Side-chain swaps in a minibinder against the chemotaxis protein CheW

Target, CheW from Planctomycetia: MSTAAPTKSNEPQTGQFNSIGDTNVHISVDQIQLVTFRVGKVQLGINIDYVQEINRLMEYTPVPEASPHIHGVVNLRGEVVTVLDAHRIFDLPKPETMTTGRNLILKIDGERLGVLVDEVSDILTIRRDELATRPSNVREVDRRFIESVFLRENDVVVVVDPQGFLAAIDEFSL

Starting binder: MPRRLKVILQSKDDTIRIFHANAQTVEEMLEAFRKYLEKHPGAKKLLQLRPPEKFSSKEVERLRKAVLEILKNR

Predicted starting complex, target first:
């Protein structure tokens, strides 16, 4: 017999985009919006144009004999979506258990895929001319996944090349 | 390049959904949005609306008001 959870029905602000304060947002032609996320100690961003959905951890179906880069597959409303493990994709240390995290559900050139990441933070609106060539000291992420970087006062946001994810699906799937 | 409509929605389970539409008119975008919501019944809270650049301020306000009305009536 299950009991009522002690959790209140109030929605805490955890898991919401913290910088969204205005529901009607205009951006100029020279700006882009990035969805920011974290994998291990690395802060990353991907252009929001590729992002369809950000959801909680799901029950994944393993893909037998697939590369460890494939976390599994999920059924999203009748569509089978392959989910990549971002720790393996970026060659970053993987925690022994993942009890939290988010799926970034992407659509890239008509292909839908998921990427399991540790945390999704915010939407950044930045100018295109603030993007820079990858500094040499950002060595923790495989170069094929790096489009550019956005340098902030105290950290670096690695801007992901979405084509790297499509290539990974082709490479690591059966 | 014309910009597309983006509507960022939150569901009760903290799922964030981003609706993208590439349409000519407010009416076409609203039709696409209604079809999208049929496939995503849990999407309920508007977090952000990014209008197409080609829309006038009046068209943007019509679009925003209609999106909010559709969400409230579900």
């Amino acid at each position: 017999m299950s009991t009522a959870a002690p959790t209140k029905s109030n929605e805490p602000q955890t898991g919401q985009f913290n910088s969204i304060g205005d529901t009607n947002v205009h951006i100029s032609v020279d700006q882009i919006q990035l969805v920011t996320f974290r994998v291990g100690k690395v802060q990353l961003g991907i252009n929001i144009d590729y992002v369809q959905e950000i959801n909680r951890l799901m029950e994944y179906t393993p893909v037998p004999e697939a590369s460890p880069h494939i976390h599994g597959v999920v059924n999203l409303r009748g569509e089978v979506v392959t989910v990549l493990d971002a720790h393996r994709i970026f060659d970053l240390p993987k925690p022994e258990t993942m009890t939290t995290g988010r799926n970034l559900i992407l659509k890239i050139d008509g292909e839908r895929l998921g990427v399991l990441v540790d945390e999704v933070s915010d939407i950044l609106t930045i100018r295109r001319d603030e993007l820079a060539t990858r500094p040499s000291n950002v060595r923790e992420v495989d170069r094929r996944f790096i489009e550019s970087v956005f340098l902030r006062e105290n950290d670096v946001v690695v801007v992901v090349d979405p084509q790297g994810f499509l290539a990974a699906i082709d490479e690591f799937s059966l | 390049m014309p910009r597309r409509l983006k509507v960022i929605l939150q569901s009760k389970d903290d799922t964030i959904r981003i609706f993208h539409a590439n349409a000519q008119t407010v009416e076409e975008m609203l039709e696409a949005f209604r079809k999208y919501l049929e496939k995503h019944p849990g999407a309920k809270k508007l977090l952000q609306l990014r209008p197409p650049e080609k829309f006038s301020s009046k068209e943007v306000e019509r679009l925003r008001k209609a999106v909010l009305e559709i969400l409230k009536n579900r």

All structures here were modelled, and every effect on binding is a prediction drawn from them, not a measurement.

1. The first mutant combined p.Arg17Tyr in the binder's second strand with p.Leu68Lys in its second helix. Arg17 had formed a salt bridge with target Glu53 while near the like-charged target Arg77; Leu68 had no lasting contact. Predicted binding was stronger, and this became the running best. Tyr17 still lay against target Glu53, Lys68 paired with target Asp22, and binder Leu47 met target Phe17. Reduced repulsion and the new charge pair may each have helped.

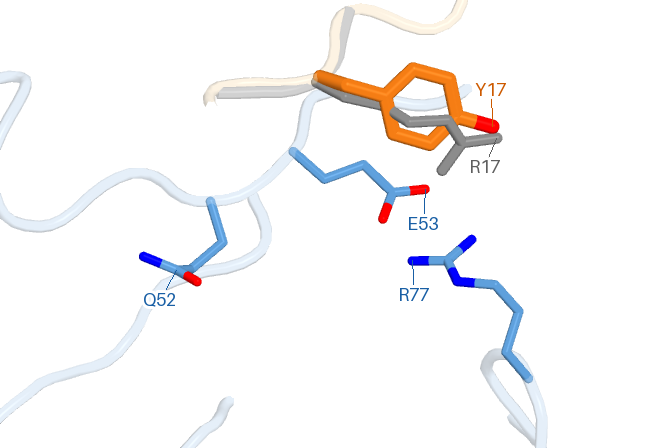
The p.Arg17Tyr swap, with the old side chain gray, the new one orange, and target Gln52, Glu53 and Arg77 blue. Only one of the repeated predictions is pictured each time, with dashes for its possible hydrogen bonds; some don't hold up in repeat predictions, and the text doesn't count them.

2. The swaps p.Ile16Ala and p.Gln48Glu altered the second and third strands. Ile16 had rested against target Phe17 and Ile54, while Gln48 touched target Val25 and hydrogen-bonded to target Gln33. Predicted binding was far weaker than for the running best. Ala16 kept its partners but probably buried less nonpolar surface. Glu48 lost Val25, as did the backbone of binder Leu49, so either swap could have been responsible.

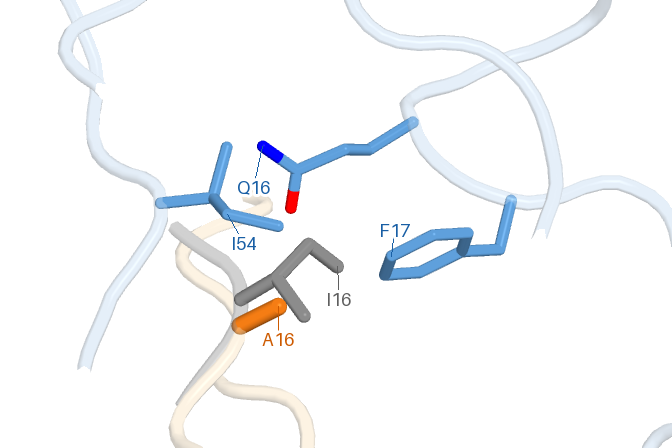
The p.Ile16Ala swap beside target Gln16, Phe17 and Ile54.

3. Next came p.Arg3Tyr in a loop and p.Val60Ile in the second helix. Arg3 had lain along target Ile27, Ser28 and Val29, with hydrogen bonds to the backbone there; Val60 grazed target Asn24. Predicted binding was essentially unchanged. Tyr3 made no lasting contact and Ile60 remained peripheral, suggesting that the arginine's contacts were dispensable.

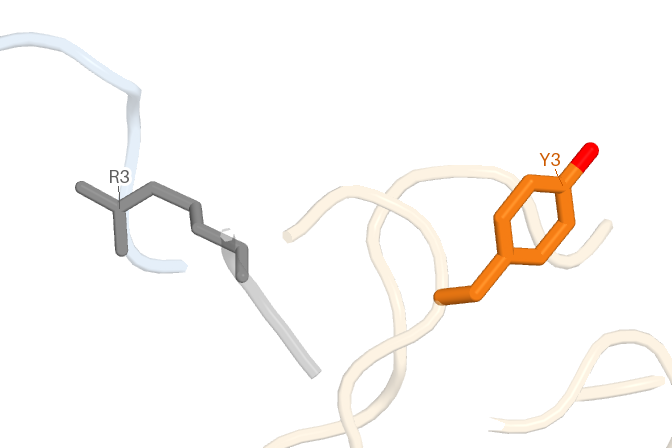
The p.Arg3Tyr swap, with the old binder overlaid on the new pose and no target residue near enough to draw.

4. This mutant carried p.Arg4Ser in a loop and p.Gln48Thr. Arg4 had only brushed target Asp49, whereas Gln48 engaged target Val25 and Gln33. The pair was predicted to impair binding. Ser4 had no stable partner, and Thr48 met target Ile20 instead. Binder Leu47, Leu49 and Lys68 lost their respective links to target Phe17, Val25 and Asp22, perhaps because the short, branched threonine shifted the third strand.

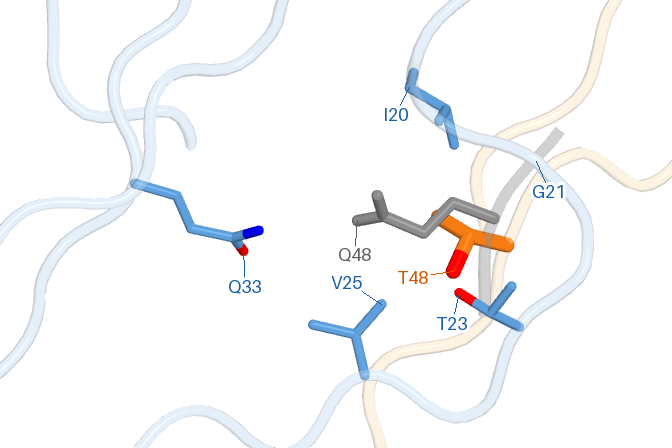
The p.Gln48Thr swap among target Ile20, Gly21, Thr23, Val25 and Gln33.

5. Here p.Tyr17Lys accompanied p.Arg50Trp in the third strand. Tyr17 had touched target Glu53; Arg50 had contacted target Ile27, Gln33 and, through a salt bridge, Asp49. Predicted binding stayed level with the running best. Lys17 paired with target Glu53 but brought positive charge back near target Arg77, and Trp50 lay against target Ile27, Gln33 and Ile123. Gains and losses may have cancelled.

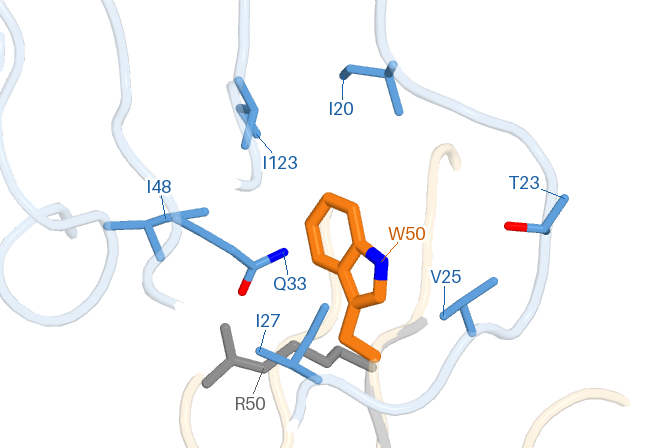
The p.Arg50Trp swap with target residues including Ile27, Gln33 and Ile123.

6. The swap p.Arg3Glu was paired with p.Ile18Phe in the second strand. Arg3 had contacted target Ile27 to Val29, and Ile18 sat against target Ile48 and Val51. Little changed in predicted binding. Glu3 disengaged, while Phe18 kept the old partners and extended to target Phe17, Val35 and Ile54. This nonpolar patch apparently had room for a ring, although the pair brought no net gain.

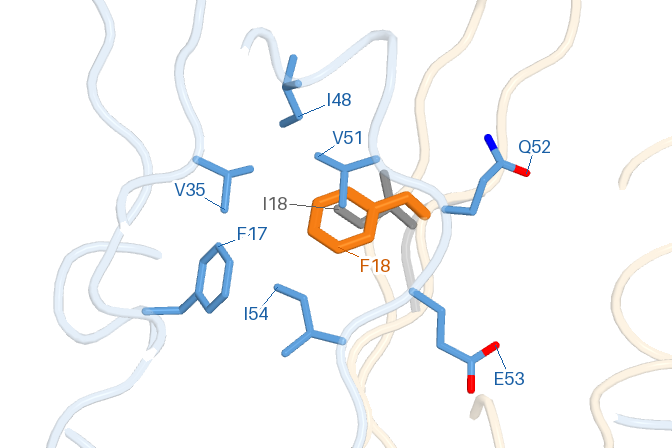
The p.Ile18Phe swap with target residues including Phe17, Val35, Ile48, Val51 and Ile54.

7. Another mutant joined p.Ile16Glu to p.Leu47Ile in the third strand. Both old residues had touched target Phe17, and Ile16 also met target Ile54. These swaps were predicted to impair binding severely. Glu16 kept its backbone bond to Ile54 but lost the packing, Ile47 only grazed Phe17, and binder Gln48 lost its bond to target Gln33. A carboxylate on a nonpolar surface was the likelier cause, since burying charge is costly.

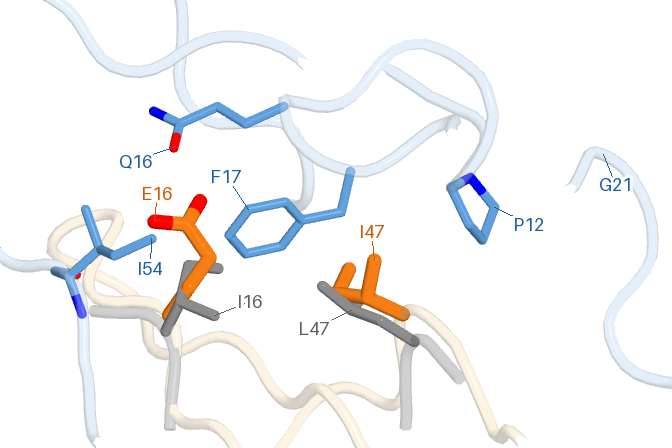
The p.Ile16Glu and p.Leu47Ile swaps with target Pro12, Gln16, Phe17, Gly21 and Ile54.

8. The swap p.Leu47Ile returned with p.Ala23Tyr. Leu47 had rested on target Phe17; Ala23, in a loop, had no regular partner. Predicted binding was about the same as for the running best. Tyr23 stayed unengaged, Ile47 skimmed target Ile20 and Thr23, and binder Lys68 lost its salt bridge. This tolerance pointed to Glu16 as the previous mutant's main liability.

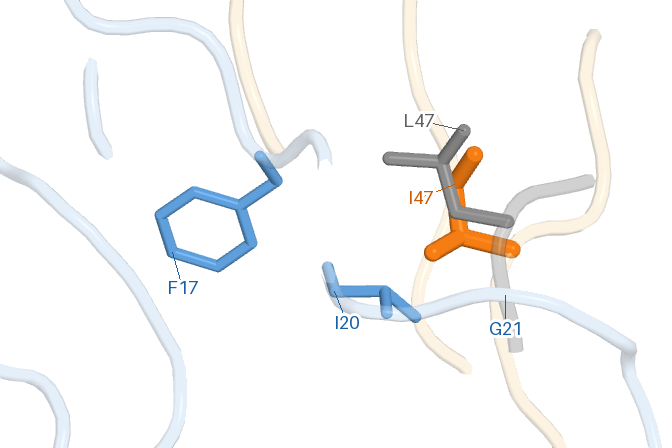
The p.Leu47Ile swap near target Phe17, Ile20 and Gly21.

9. Two loop swaps followed, p.Arg3Tyr and p.Glu53Ser. Arg3 had lain along target Ile27 to Val29, and the binder's Glu53 just reached Val29. The predicted effect on binding was neutral. Tyr3 again had no steady partner and Ser53 brushed target Ile27, so neither position seemed to contribute much.

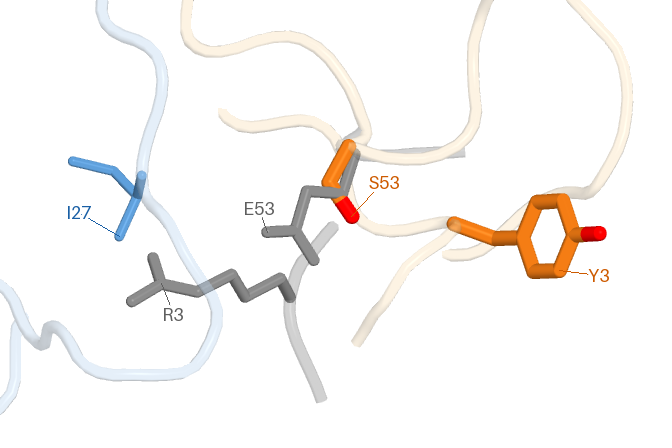
The p.Arg3Tyr and p.Glu53Ser swaps with target Ile27, the old binder overlaid on the new pose.

10. This mutant combined p.Leu49Ile in the third strand with p.Glu53Asp. Leu49 had shared a backbone hydrogen bond with target Val25, and binder Glu53 grazed target Val29. Predicted binding held steady. Ile49 kept the bond and Asp53 lightly touched target Ile27; these conservative swaps presumably left the strand pairing intact.

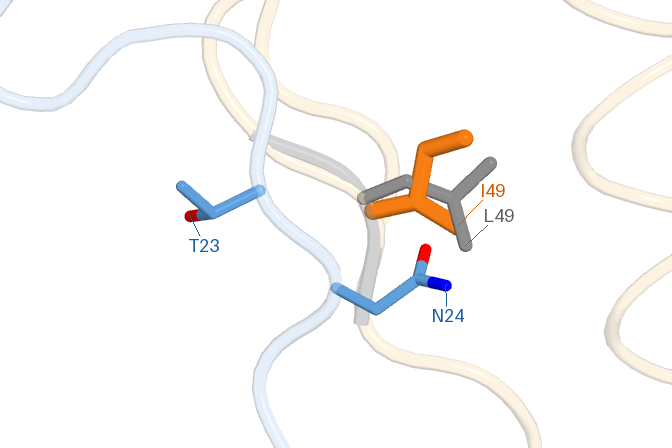
The p.Leu49Ile swap beside target Thr23 and Asn24.

11. Both p.Asp14Tyr and p.Tyr17Asp fell in the second strand. Asp14 had made glancing contact with target Ile54 and Arg102, and Tyr17 lay against target Glu53. Predicted binding was far weaker, and the modelled placement was too uncertain to assign contacts. Asp17 might have repelled target Glu53, and Tyr14 removed a negative charge near Arg102, but both explanations remained conjecture.

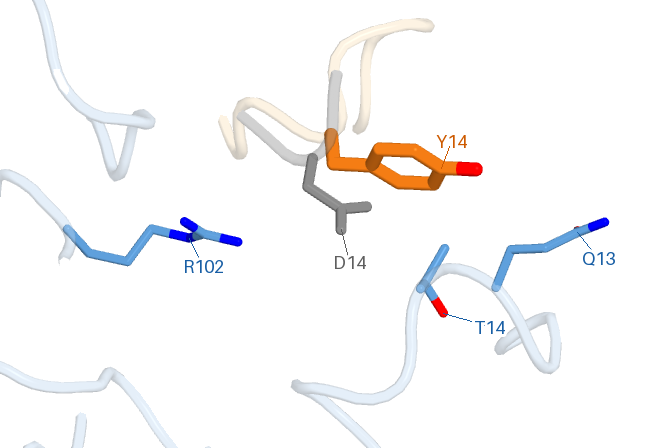
The p.Asp14Tyr swap with target Gln13, Thr14 and Arg102.

12. The swaps p.Thr15Trp and p.Leu49Val changed the second and third strands. Thr15 had sat against target Glu53 and Asn55, and Leu49 bonded to the backbone of target Val25. The mutant was predicted to bind much more weakly. Trp15 retained only Asn55, Val49 lost the backbone bond, and binder Lys68 lost its salt bridge. The bulky indole may have fitted poorly, or valine may have loosened the third strand.

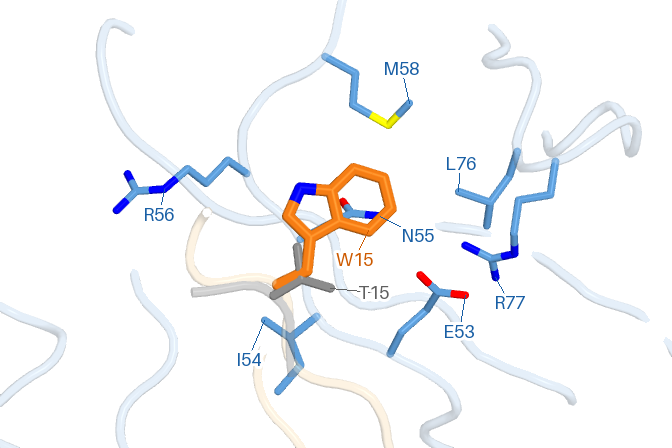
The p.Thr15Trp swap with target residues including Glu53, Asn55, Arg56 and Arg77.

13. Next, p.Lys39Gln in the first helix accompanied p.Glu53Gln. Lys39 had brushed target Arg77, and binder Glu53 target Val29. No clear change in binding was predicted. Gln39 still grazed Arg77 and Gln53 skimmed target His26, contacts probably too slight for the charges to matter.

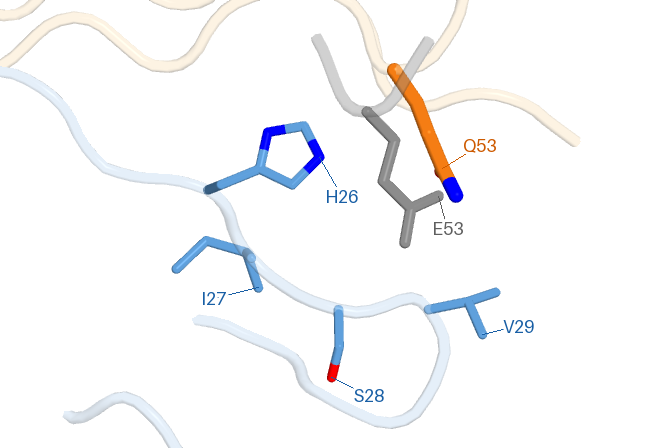
The p.Glu53Gln swap near target His26, Ile27, Ser28 and Val29.

14. This mutant carried p.Asn22Glu in a loop and p.Pro51Tyr in the third strand. Asn22 had no lasting contact, and Pro51 only grazed target Val25 and His26. The pair was predicted to improve binding and became the running best. Glu22 stayed unengaged, but Tyr51 lay along target Asn24, Val25 and His26 and made backbone hydrogen bonds with target Val25 and Ile27. Proline lacks a backbone amide hydrogen, so replacing it plausibly extended the strand pairing, though neither swap was tested alone. Binder Asp14 also gained a salt bridge to target Arg102.

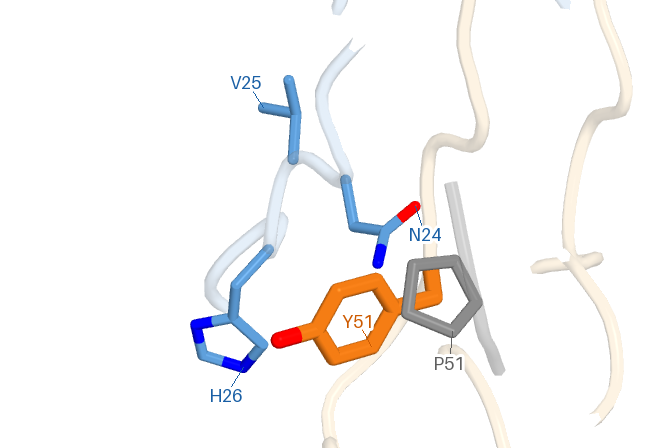
The p.Pro51Tyr swap beside target Asn24, Val25 and His26.

15. The swap p.Ile18Thr came with p.Arg64Thr in the second helix. Ile18 had touched target Ile48 and Val51, and Arg64 formed a salt bridge with target Asp22. Predicted binding was weaker than for the new running best. Thr18 kept its backbone bond to target Gln52 but lost Val51, while Thr64 exchanged the salt bridge for a hydrogen bond to target Asn24. Reduced nonpolar packing, the missing charge pair, or both could explain this.

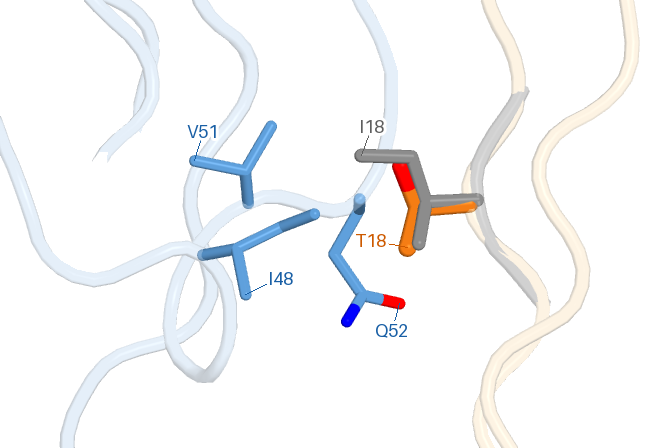
The p.Ile18Thr swap with target Ile48, Val51 and Gln52.

16. Here p.Lys6Ile in the first strand joined p.Val60Ile. Lys6 had touched target Ile48 and paired with target Asp49; Val60 rested on target Asn24. Predicted binding was much the same. Ile6 kept only Ile48, and Ile60 met target His26. Binder Arg4 formed a salt bridge with Asp49, possibly compensating for the lysine.

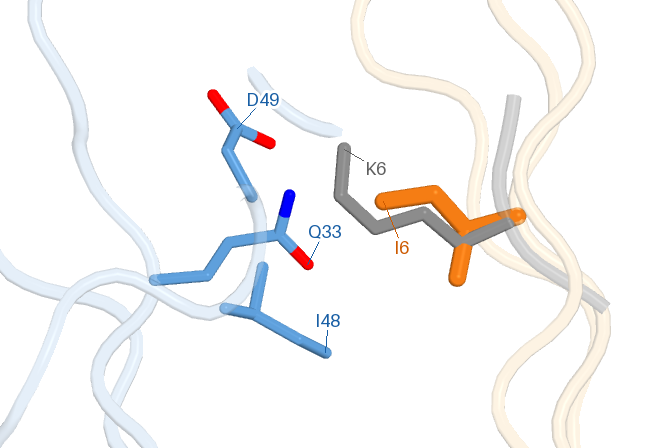
The p.Lys6Ile swap near target Gln33, Ile48 and Asp49.

17. Another mutant paired p.Arg4Lys with p.Leu47Ile. Arg4 had hydrogen-bonded to the backbone of target Asp49, and Leu47 skimmed the target loop from Ile20 to Thr23. The swaps left predicted binding about where it was. Lys4 lost contact, while Ile47 gained a backbone bond with target Asp22, which may have offset this and the links lost by binder Asp14.

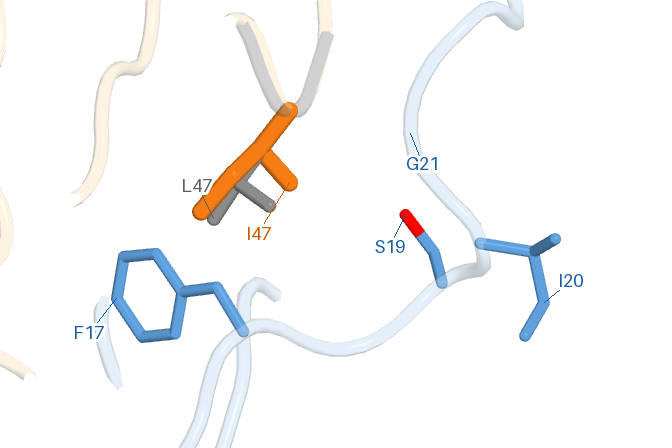
The p.Leu47Ile swap with target Phe17, Ser19, Ile20 and Gly21.

18. The swap p.Leu49Ile was combined with p.Glu61Gln in the second helix. Leu49 had made backbone bonds with target Thr23 and Val25, and both old residues contacted target Asn24. Predicted binding was comparable to that of the running best. Both Asn24 contacts disappeared, but Ile49 preserved the backbone bonds, which seemed to matter more.

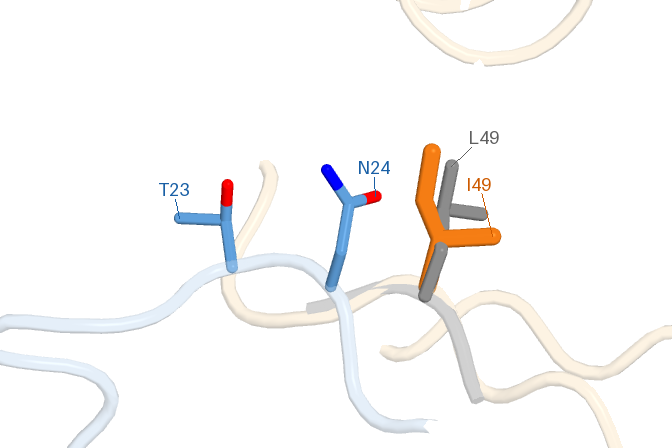
The p.Leu49Ile swap alongside target Thr23 and Asn24.

The best design overall was mutant 14, carrying p.Arg17Tyr, p.Asn22Glu, p.Pro51Tyr and p.Leu68Lys. Its interface was modelled with confidence, and its predicted binding was far stronger than that of the starting binder.

Final binder: MPRRLKVILQSKDDTIYIFHAEAQTVEEMLEAFRKYLEKHPGAKKLLQLRYPEKFSSKEVERLRKAVKEILKNR

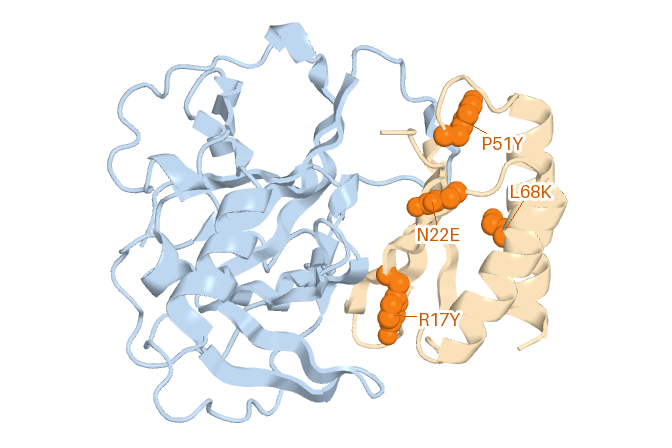
The final complex, with the target pale blue, the binder pale orange, and side chains that differ from the start as orange spheres.

Against CheW, the predictions favored backbone pairing by two binder strands: Ile16 and Ile18 with target Ile54 and Gln52, and Leu49 and Tyr51 with the target stretch from Thr23 to Ile27. On the binder, they favored isoleucine at 16, a sizeable nonpolar side chain at 18, threonine at 15, glutamine at 48, leucine or isoleucine at 49, and tyrosine over proline at 51. Tyrosine or lysine suited position 17, and the best design placed positive charges at 64 and 68 beside target Asp22. Binder loop positions 3 and 53 tolerated varied side chains.

The predictions argued against alanine or glutamate at binder position 16, threonine at 18 or 64, glutamate or threonine at 48, large rings at 14 or 15, aspartate at 17, and valine at 49. Because every swap came in a pair, each single-position preference remains an inference.